# Minibinder design against a heparan-sulfate 6-O-sulfotransferase 1-like protein

A helix-borne phenylalanine, set among leucines and isoleucines, marked the binding site on the heparan-sulfate 6-O-sulfotransferase 1-like protein of Gordionus sp. m RMFG-2023. All structures and outcomes here were computed, not measured.

Target sequence, possibly a single domain: MLREPMKRYVSEYNQIRRRGDWAEQFILCEKEVLIVRSTCFGHIQNFSELTLEEFVYCQNQWSNNRMTRHLADMSIIECDKSLSTEQKNHIMLESAKINLQLGLKVFGITEYVPETIYLFEKVLGISFSNKELLKNKESKSEDRIKCLDQDMLIKIAQNNQLDVKLYDFALELFRERLTKFGYNQGMVL

Starting binder, 66 residues: MDLFERLRPEFEPLYRELFGNFFRGDFDDFIEFFKEAIDSGEISIDESTTPEDLLMFYLNYQLEYH

In silico complex, binder last:
Amino acid sequence: MLREPMKRYVSEYNQIRRRGDWAEQFILCEKEVLIVRSTCFGHIQNFSELTLEEFVYCQNQWSNNRMTRHLADMSIIECDKSLSTEQKNHIMLESAKINLQLGLKVFGITEYVPETIYLFEKVLGISFSNKELLKNKESKSEDRIKCLDQDMLIKIAQNNQLDVKLYDFALELFRERLTKFGYNQGMVL
Amino acid sequence: MDLFERLRPEFEPLYRELFGNFFRGDFDDFIEFFKEAIDSGEISIDESTTPEDLLMFYLNYQLEYH
Repeated sequence: MLREPMKRYVSEYNQIRRRGDWAEQFILCEKEVLIVRSTCFGHIQNFSELTLEEFVYCQNQWSNNRMTRHLADMSIIECDKSLSTEQKNHIMLESAKINLQLGLKVFGITEYVPETIYLFEKVLGISFSNKELLKNKESKSEDRIKCLDQDMLIKIAQNNQLDVKLYDFALELFRERLTKFGYNQGMVL
Repeated sequence: MDLFERLRPEFEPLYRELFGNFFRGDFDDFIEFFKEAIDSGEISIDESTTPEDLLMFYLNYQLEYH
């Protein structure tokens, strides 16, 4: 499932504050390499005290571009120390697009629940018995985004540039697949 | 034998169809996570639960955490 990047980022911040845990990404090379967590938060004892500003202004934190990082083959990128930041970003985004298009049989988009259910049923040849389990959760994140000042919104977008590009690609691919599997655009739009 | 172990052989083909080309999925790790969710009461299964129901629970889980 993919989600609008600003909403996804704010939602992850709020989840980290409530649960007191941090999602970490581990990458294995020929030599075992462990990447544990962002260095900015090493002294935080109570994540309920983590401010959005502290979260957003940490340059090396793993919540940035999370959807791209989740889909990309990170071992190709992080195990090659000869790559520039620009080269890593390009390869990461292209790897994520390839895996989204060719690696997964089907994917969904959080903002389009009825369309997501339709596509899963048609592509996989299944029938869901309880479609009401997929609930729309966007109202809380949208309200929080509206309360942010412009400098904060700009920084969040800068932190998630790869996810913005990935989400735009995913929307176009998702629309193409809906058409391919007979979803009537007049029913959706 | 518990209900989840009866569902496992029916669910594995669906999981492998969806995620088989994507290297980040390990079926055994995914199954262990689901067992913990059942034990905690976050999800409930019974004799009528289908593999499609498990997929729906997984999708709903992704919506709550991503």

That phenylalanine, the target's Phe120, initially touched Leu59 in the binder's third helix. Each mutant was made from, and compared with, the best design so far, called the incumbent.

## 1. Positions 17, 56 and 66

With arginine in place of Glu17, glutamate in place of Met56 and isoleucine in place of His66, the predicted complex was less stable. No reliable pose emerged. Glu17 had paired with target Lys105, and Met56 had lain against target Phe128, Leu133 and Leu134, so charge repulsion and burial of an acid were both plausible causes.

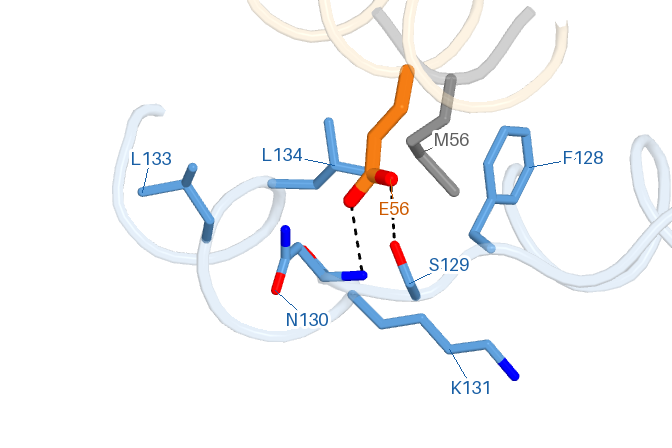
Glutamate in place of Met56 near target Phe128, Leu133 and Leu134, with the old side chain gray, the new orange and target residues blue. Only one of the repeated predictions is pictured each time, with dashes for its possible hydrogen bonds; some don't hold up in repeat predictions, and the text doesn't count them.

## 2. Position 59

For valine in place of Leu59, the predicted verdict was unfavorable. Leucine had reached target Met1, Phe120 and Leu134. The mutant's placement was uncertain, but valine, being shorter and less suited to helices, may have underfilled that hydrophobic patch.

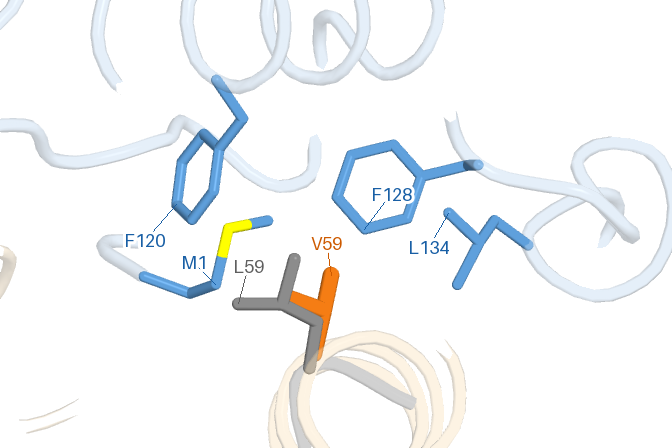
Valine in place of Leu59, with target Met1, Phe120 and Leu134.

## 3. Positions 56 and 66

Leucine in place of Met56 and isoleucine in place of His66 made the binder stick more tightly in the prediction, and both were kept. Leu56 retained methionine's hydrophobic partners with a less flexible side chain. Terminal Ile66 rested on target Arg8, which histidine had only grazed. Either could have helped.

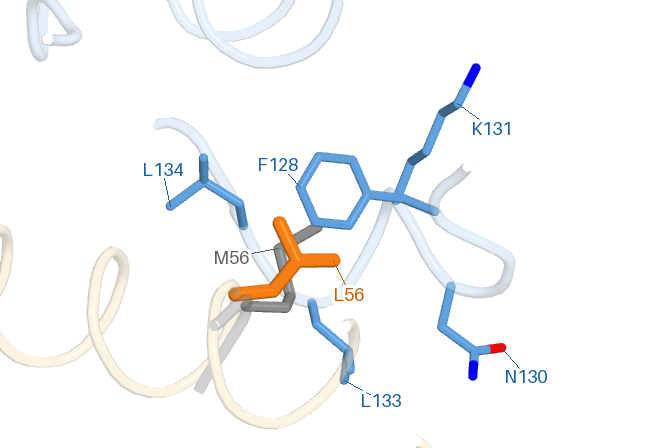
Leucine in place of Met56, with target Phe128, Leu133 and Leu134.

## 4. Positions 24 and 57

The mutant with methionine in place of Arg24 and alanine in place of Phe57 was predicted to bind worse. From the second helix, arginine had hydrogen-bonded to the target backbone at Arg69, His70 and Ala72, which methionine's side chain could not do. Alanine also gave up most of phenylalanine's contact with target Leu133.

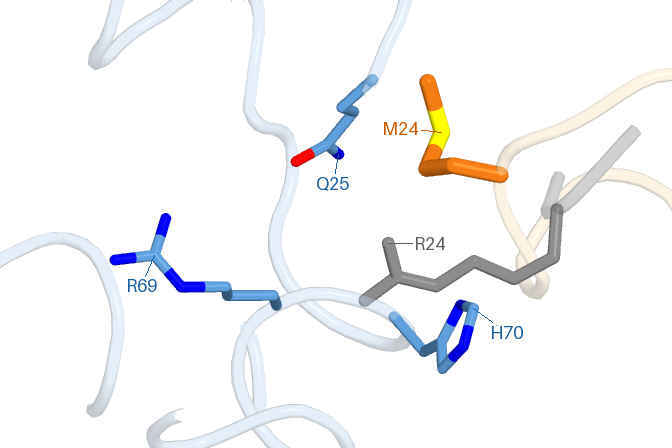
Methionine in place of Arg24 near target Arg69 and His70, with the old binder laid onto the new pose.

## 5. Positions 24 and 66

Methionine in place of Arg24, with alanine in place of Ile66, brought a decline in predicted affinity. The arginine's hydrogen bonds vanished again, and alanine only brushed target Arg8. The two losses could not be weighed separately.

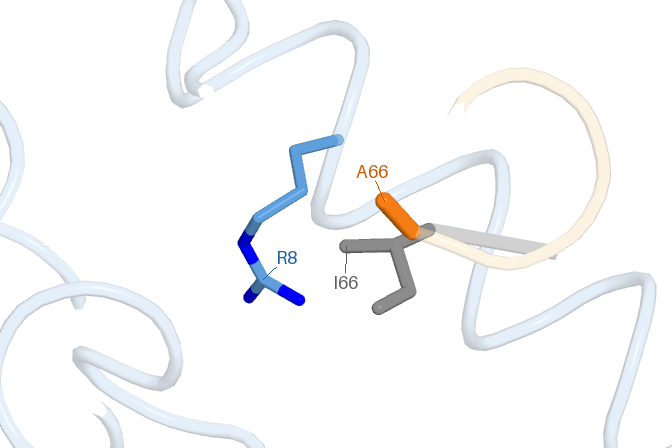
Alanine in place of Ile66, with target Arg8.

## 6. Position 53

Glutamine in place of Asp53 appeared to impair modelled binding. Aspartate had hydrogen-bonded to target Asn130 and touched Leu133, whereas the longer, neutral glutamine bonded to target Ser129. Binder Arg24 also lost part of its hold, so the cause may not have been purely local.

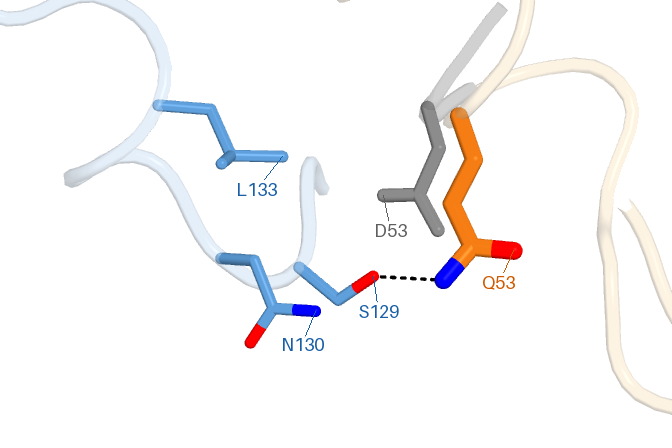
Glutamine in place of Asp53, with target Ser129, Asn130 and Leu133.

## 7. Position 66

Once the binder acquired glutamate in place of Ile66, the computed complex was less stable. Contact with target Arg8 gave way to a backbone hydrogen bond with target Arg18. Despite the basic surroundings, the new acid formed no salt bridge.

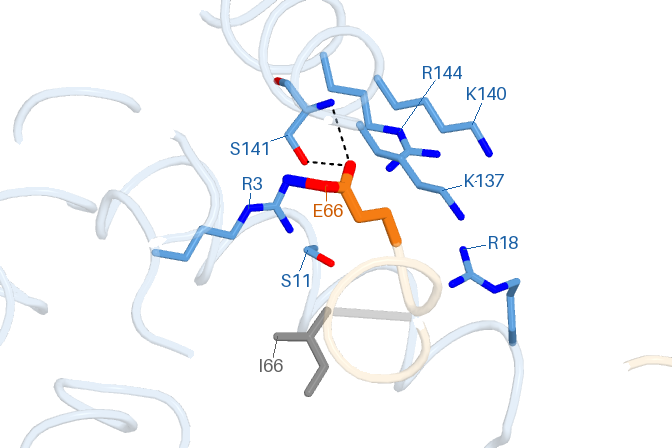
Glutamate in place of Ile66 near target Arg3, Arg18 and Arg144, with the old binder laid onto the new pose.

## 8. Positions 19 and 55

For histidine in place of Phe19 and alanine in place of Leu55, the predicted verdict was strongly unfavorable. No dependable pose was found. Phe19, in the first helix, had touched target Leu104, and Leu55 had covered target Phe120 and Phe128. A more polar ring and a smaller side chain probably depleted the hydrophobic face.

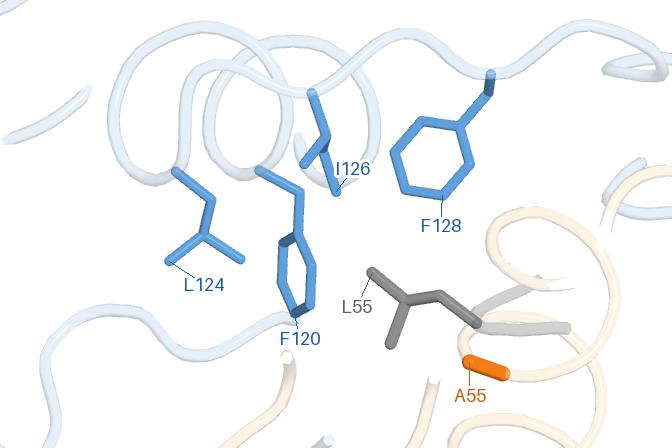
Alanine in place of Leu55, with target Phe120 and Phe128.

## 9. Position 22

Proline in place of Phe22 made the binder stick far less tightly in the prediction, leaving its position unresolved. This loop phenylalanine had nestled among target Leu71, Asn99, Gly103 and Leu104. Proline could hardly fill that space and may also have distorted the loop.

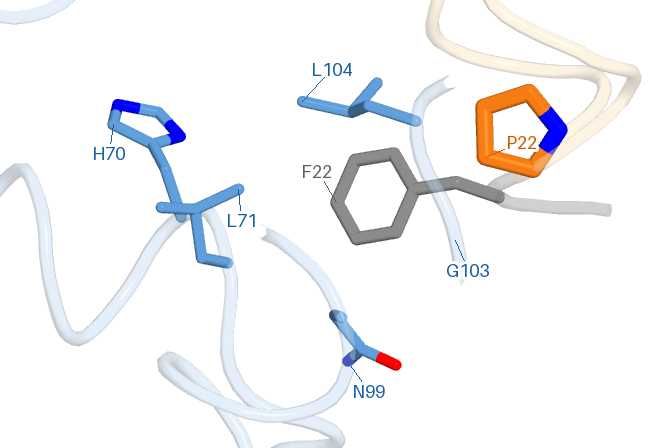
Proline in place of Phe22, laid onto the earlier pose, with target Leu71, Asn99, Gly103 and Leu104.

## 10. Position 59

The mutant with proline in place of Leu59 was predicted to bind far worse, and had no trustworthy pose. Like valine, proline lacked leucine's reach toward target Phe120. With no backbone amide hydrogen, it probably disrupted the third helix too.

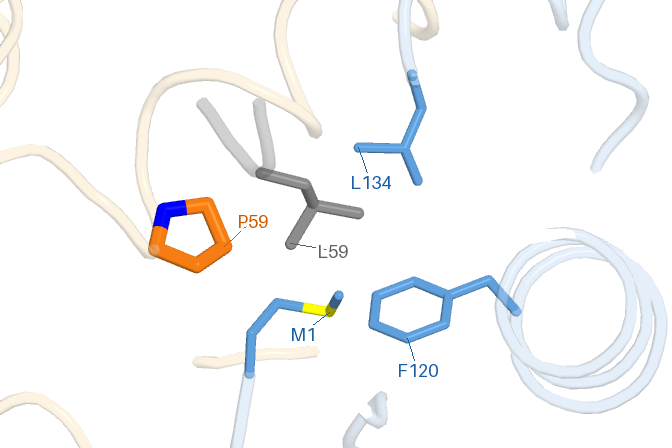
Proline in place of Leu59, laid onto the earlier pose, with target Met1, Phe120 and Leu134.

## 11. Position 57

Isoleucine in place of Phe57 improved predicted affinity over the incumbent and was carried forward. Both side chains touched target Leu133, so an aromatic ring seemed unnecessary. Binder Leu18 and Arg24 actually lost contacts, and the interface did not explain the gain.

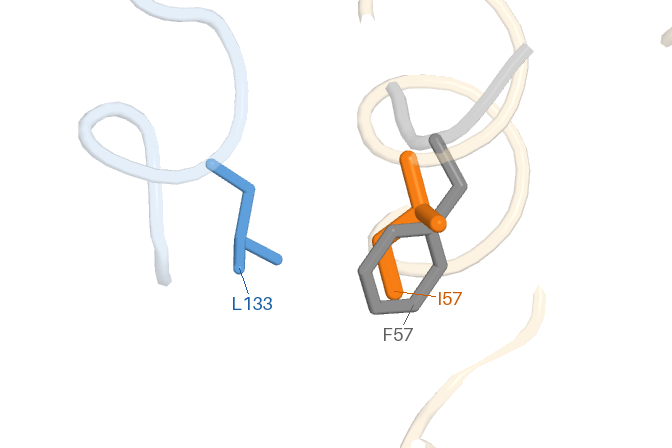
Isoleucine in place of Phe57, with target Leu133.

## 12. Positions 13 and 63

Alanine in place of Pro13 and isoleucine in place of Leu63 appeared to leave modelled binding about the same, and neither was kept. Position 13 stayed off the interface, while isoleucine met target Met1 and Thr110 just as its isomer had.

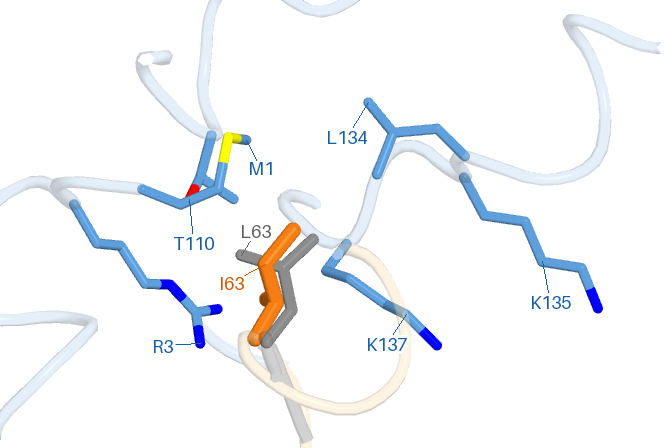
Isoleucine in place of Leu63, with target Met1 and Thr110.

## 13. Positions 60 and 62

Given glutamate in place of Asn60 and serine in place of Gln62, the predicted complex was less stable. Glutamate kept the hydrogen bond to the backbone of target Lys135 and added a salt bridge to Lys137. Serine lost only a faint touch on target Met1, so the contacts did not account for the decline.

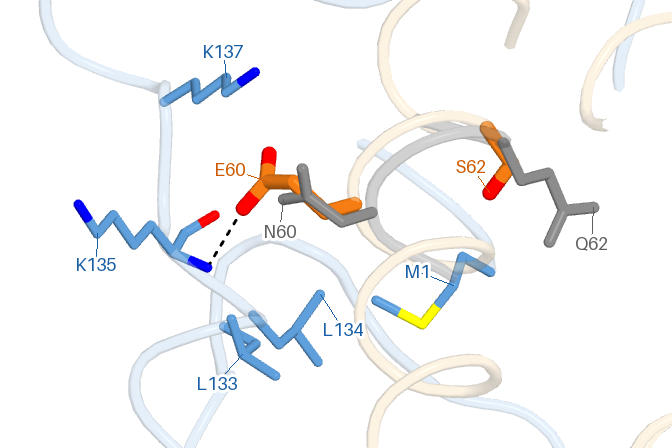
Glutamate in place of Asn60 and serine in place of Gln62, with target Met1, Lys135 and Lys137.

## 14. Positions 56, 64 and 66

For tyrosine in place of both Leu56 and Glu64, and serine in place of Ile66, the predicted verdict was favorable. This became the incumbent, in a shifted pose.

Tyr56 kept target Phe128 and Lys131 but traded Leu133 for Ile117. Tyr64 exchanged a salt bridge with target Lys137 for packing against it and Leu134, plus hydrogen bonds to the target backbone. Ser66 settled by target Lys140 and Arg144. Elsewhere, binder Phe19 reached target Phe120, and binder Phe23 met target His70 and Leu71. The larger rings may have reseated the binder, though no substitution was isolated.

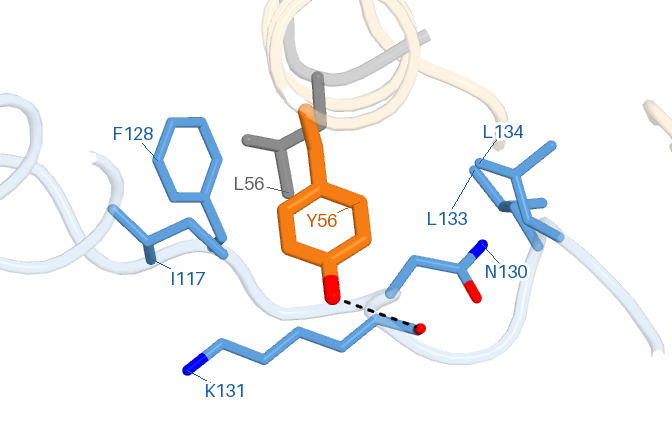
Tyrosine in place of Leu56, with target Ile117, Phe128 and Lys131.

## 15. Positions 25, 56 and 59

Glutamate in place of Gly25, leucine in place of Tyr56 and methionine in place of Leu59 made the binder stick far less tightly in the prediction. The pose moved again. Leu56 lost target Ile117, Met59 lost target Thr116 and Phe128, and position 25 remained off the interface. Leucine had served at 56 earlier, so its value may have depended on its neighbors.

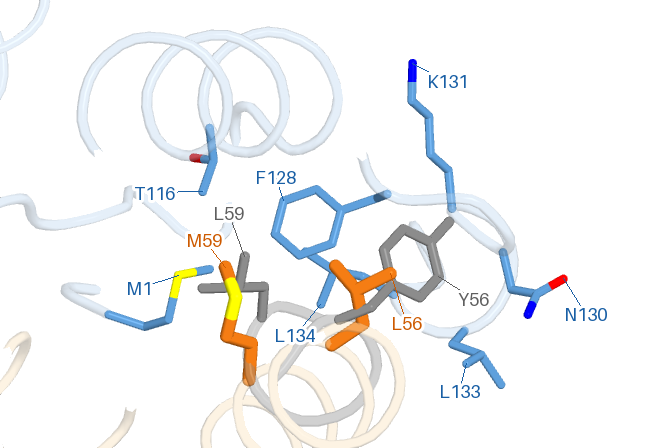
Leucine in place of Tyr56 and methionine in place of Leu59, with target Thr116, Phe128 and Leu134.

## 16. Positions 55 and 56

The mutant with tryptophan in place of Leu55 and isoleucine in place of Tyr56 was predicted to bind far worse. It could not be placed reliably. Tryptophan may have crowded target Phe120 and Phe128, while isoleucine may have fallen short of target Ile117.

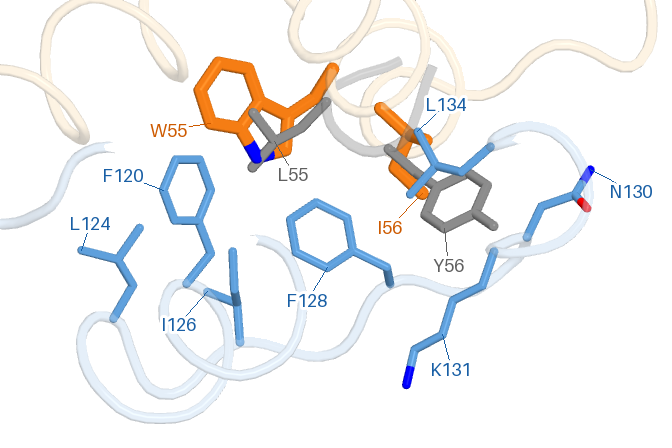
Tryptophan in place of Leu55 and isoleucine in place of Tyr56, with target Phe120 and Phe128.

## 17. Position 24

Methionine in place of Arg24, now alone, improved predicted affinity and was kept. Unlike in mutants 4 and 5, arginine had no hydrogen bonds to the target left to lose, and merely skimmed target Phe26. Methionine made no lasting contact, so the benefit was probably indirect: binder Leu18 gained target Phe120, and binder Glu52 gained target Ile126.

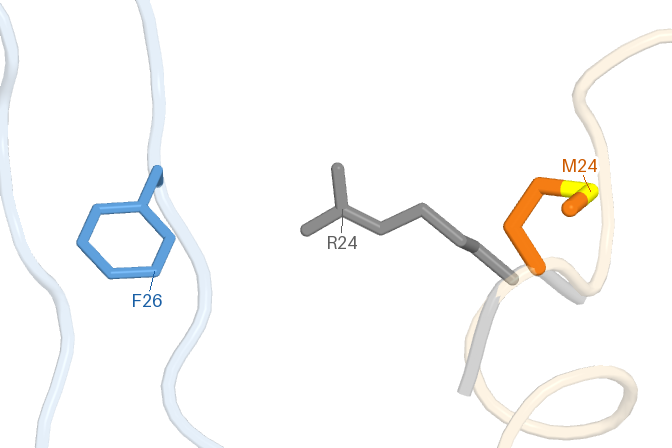
Methionine in place of Arg24, with target Phe26.

## The resulting design

Mutant 17 was the overall best, predicted to bind far better than the start, with a confidently modelled interface. It carried the substitutions Met24, Tyr56, Ile57, Tyr64 and Ser66.

Final sequence: MDLFERLRPEFEPLYRELFGNFFMGDFDDFIEFFKEAIDSGEISIDESTTPEDLLYIYLNYQLYYS

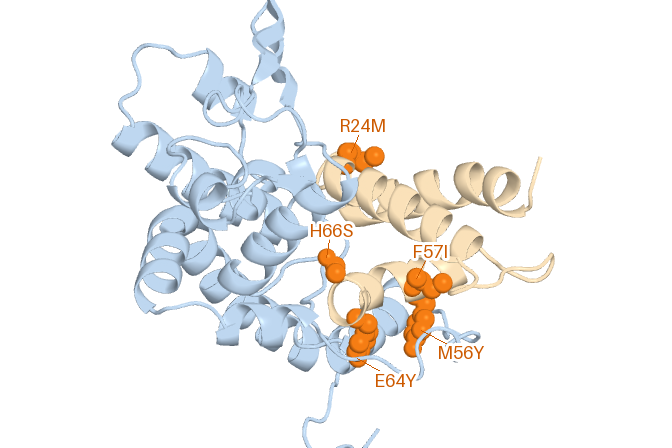
The final complex, with the target pale blue, the binder pale orange and side chains differing from the start as orange spheres.

## What the target wanted

The predictions favored a hydrophobic face over target Phe120 and Phe128, built from binder Leu18, Phe19, Leu55 and Leu59, with Tyr56 extending to target Ile117. They also favored an aromatic residue at binder position 22 against target Leu71 and Leu104, and isoleucine at 57 against target Leu133.

Around the rim, the preferred model paired binder Glu17 with target Lys105, and binder Asp29, Glu32 and Glu36 with target Arg19. Aspartate was favored over glutamine at binder position 53. Tyr64 and Ser66 suited the tail, though only as tested together with Tyr56.

The predictions argued against proline at binder positions 22 and 59, valine at 59 and, less certainly, charge at 56 or a much smaller or larger residue at 55. An added salt bridge did not guarantee a gain, and arginine at 24 seemed worth keeping only while the pose let it hydrogen-bond to the target.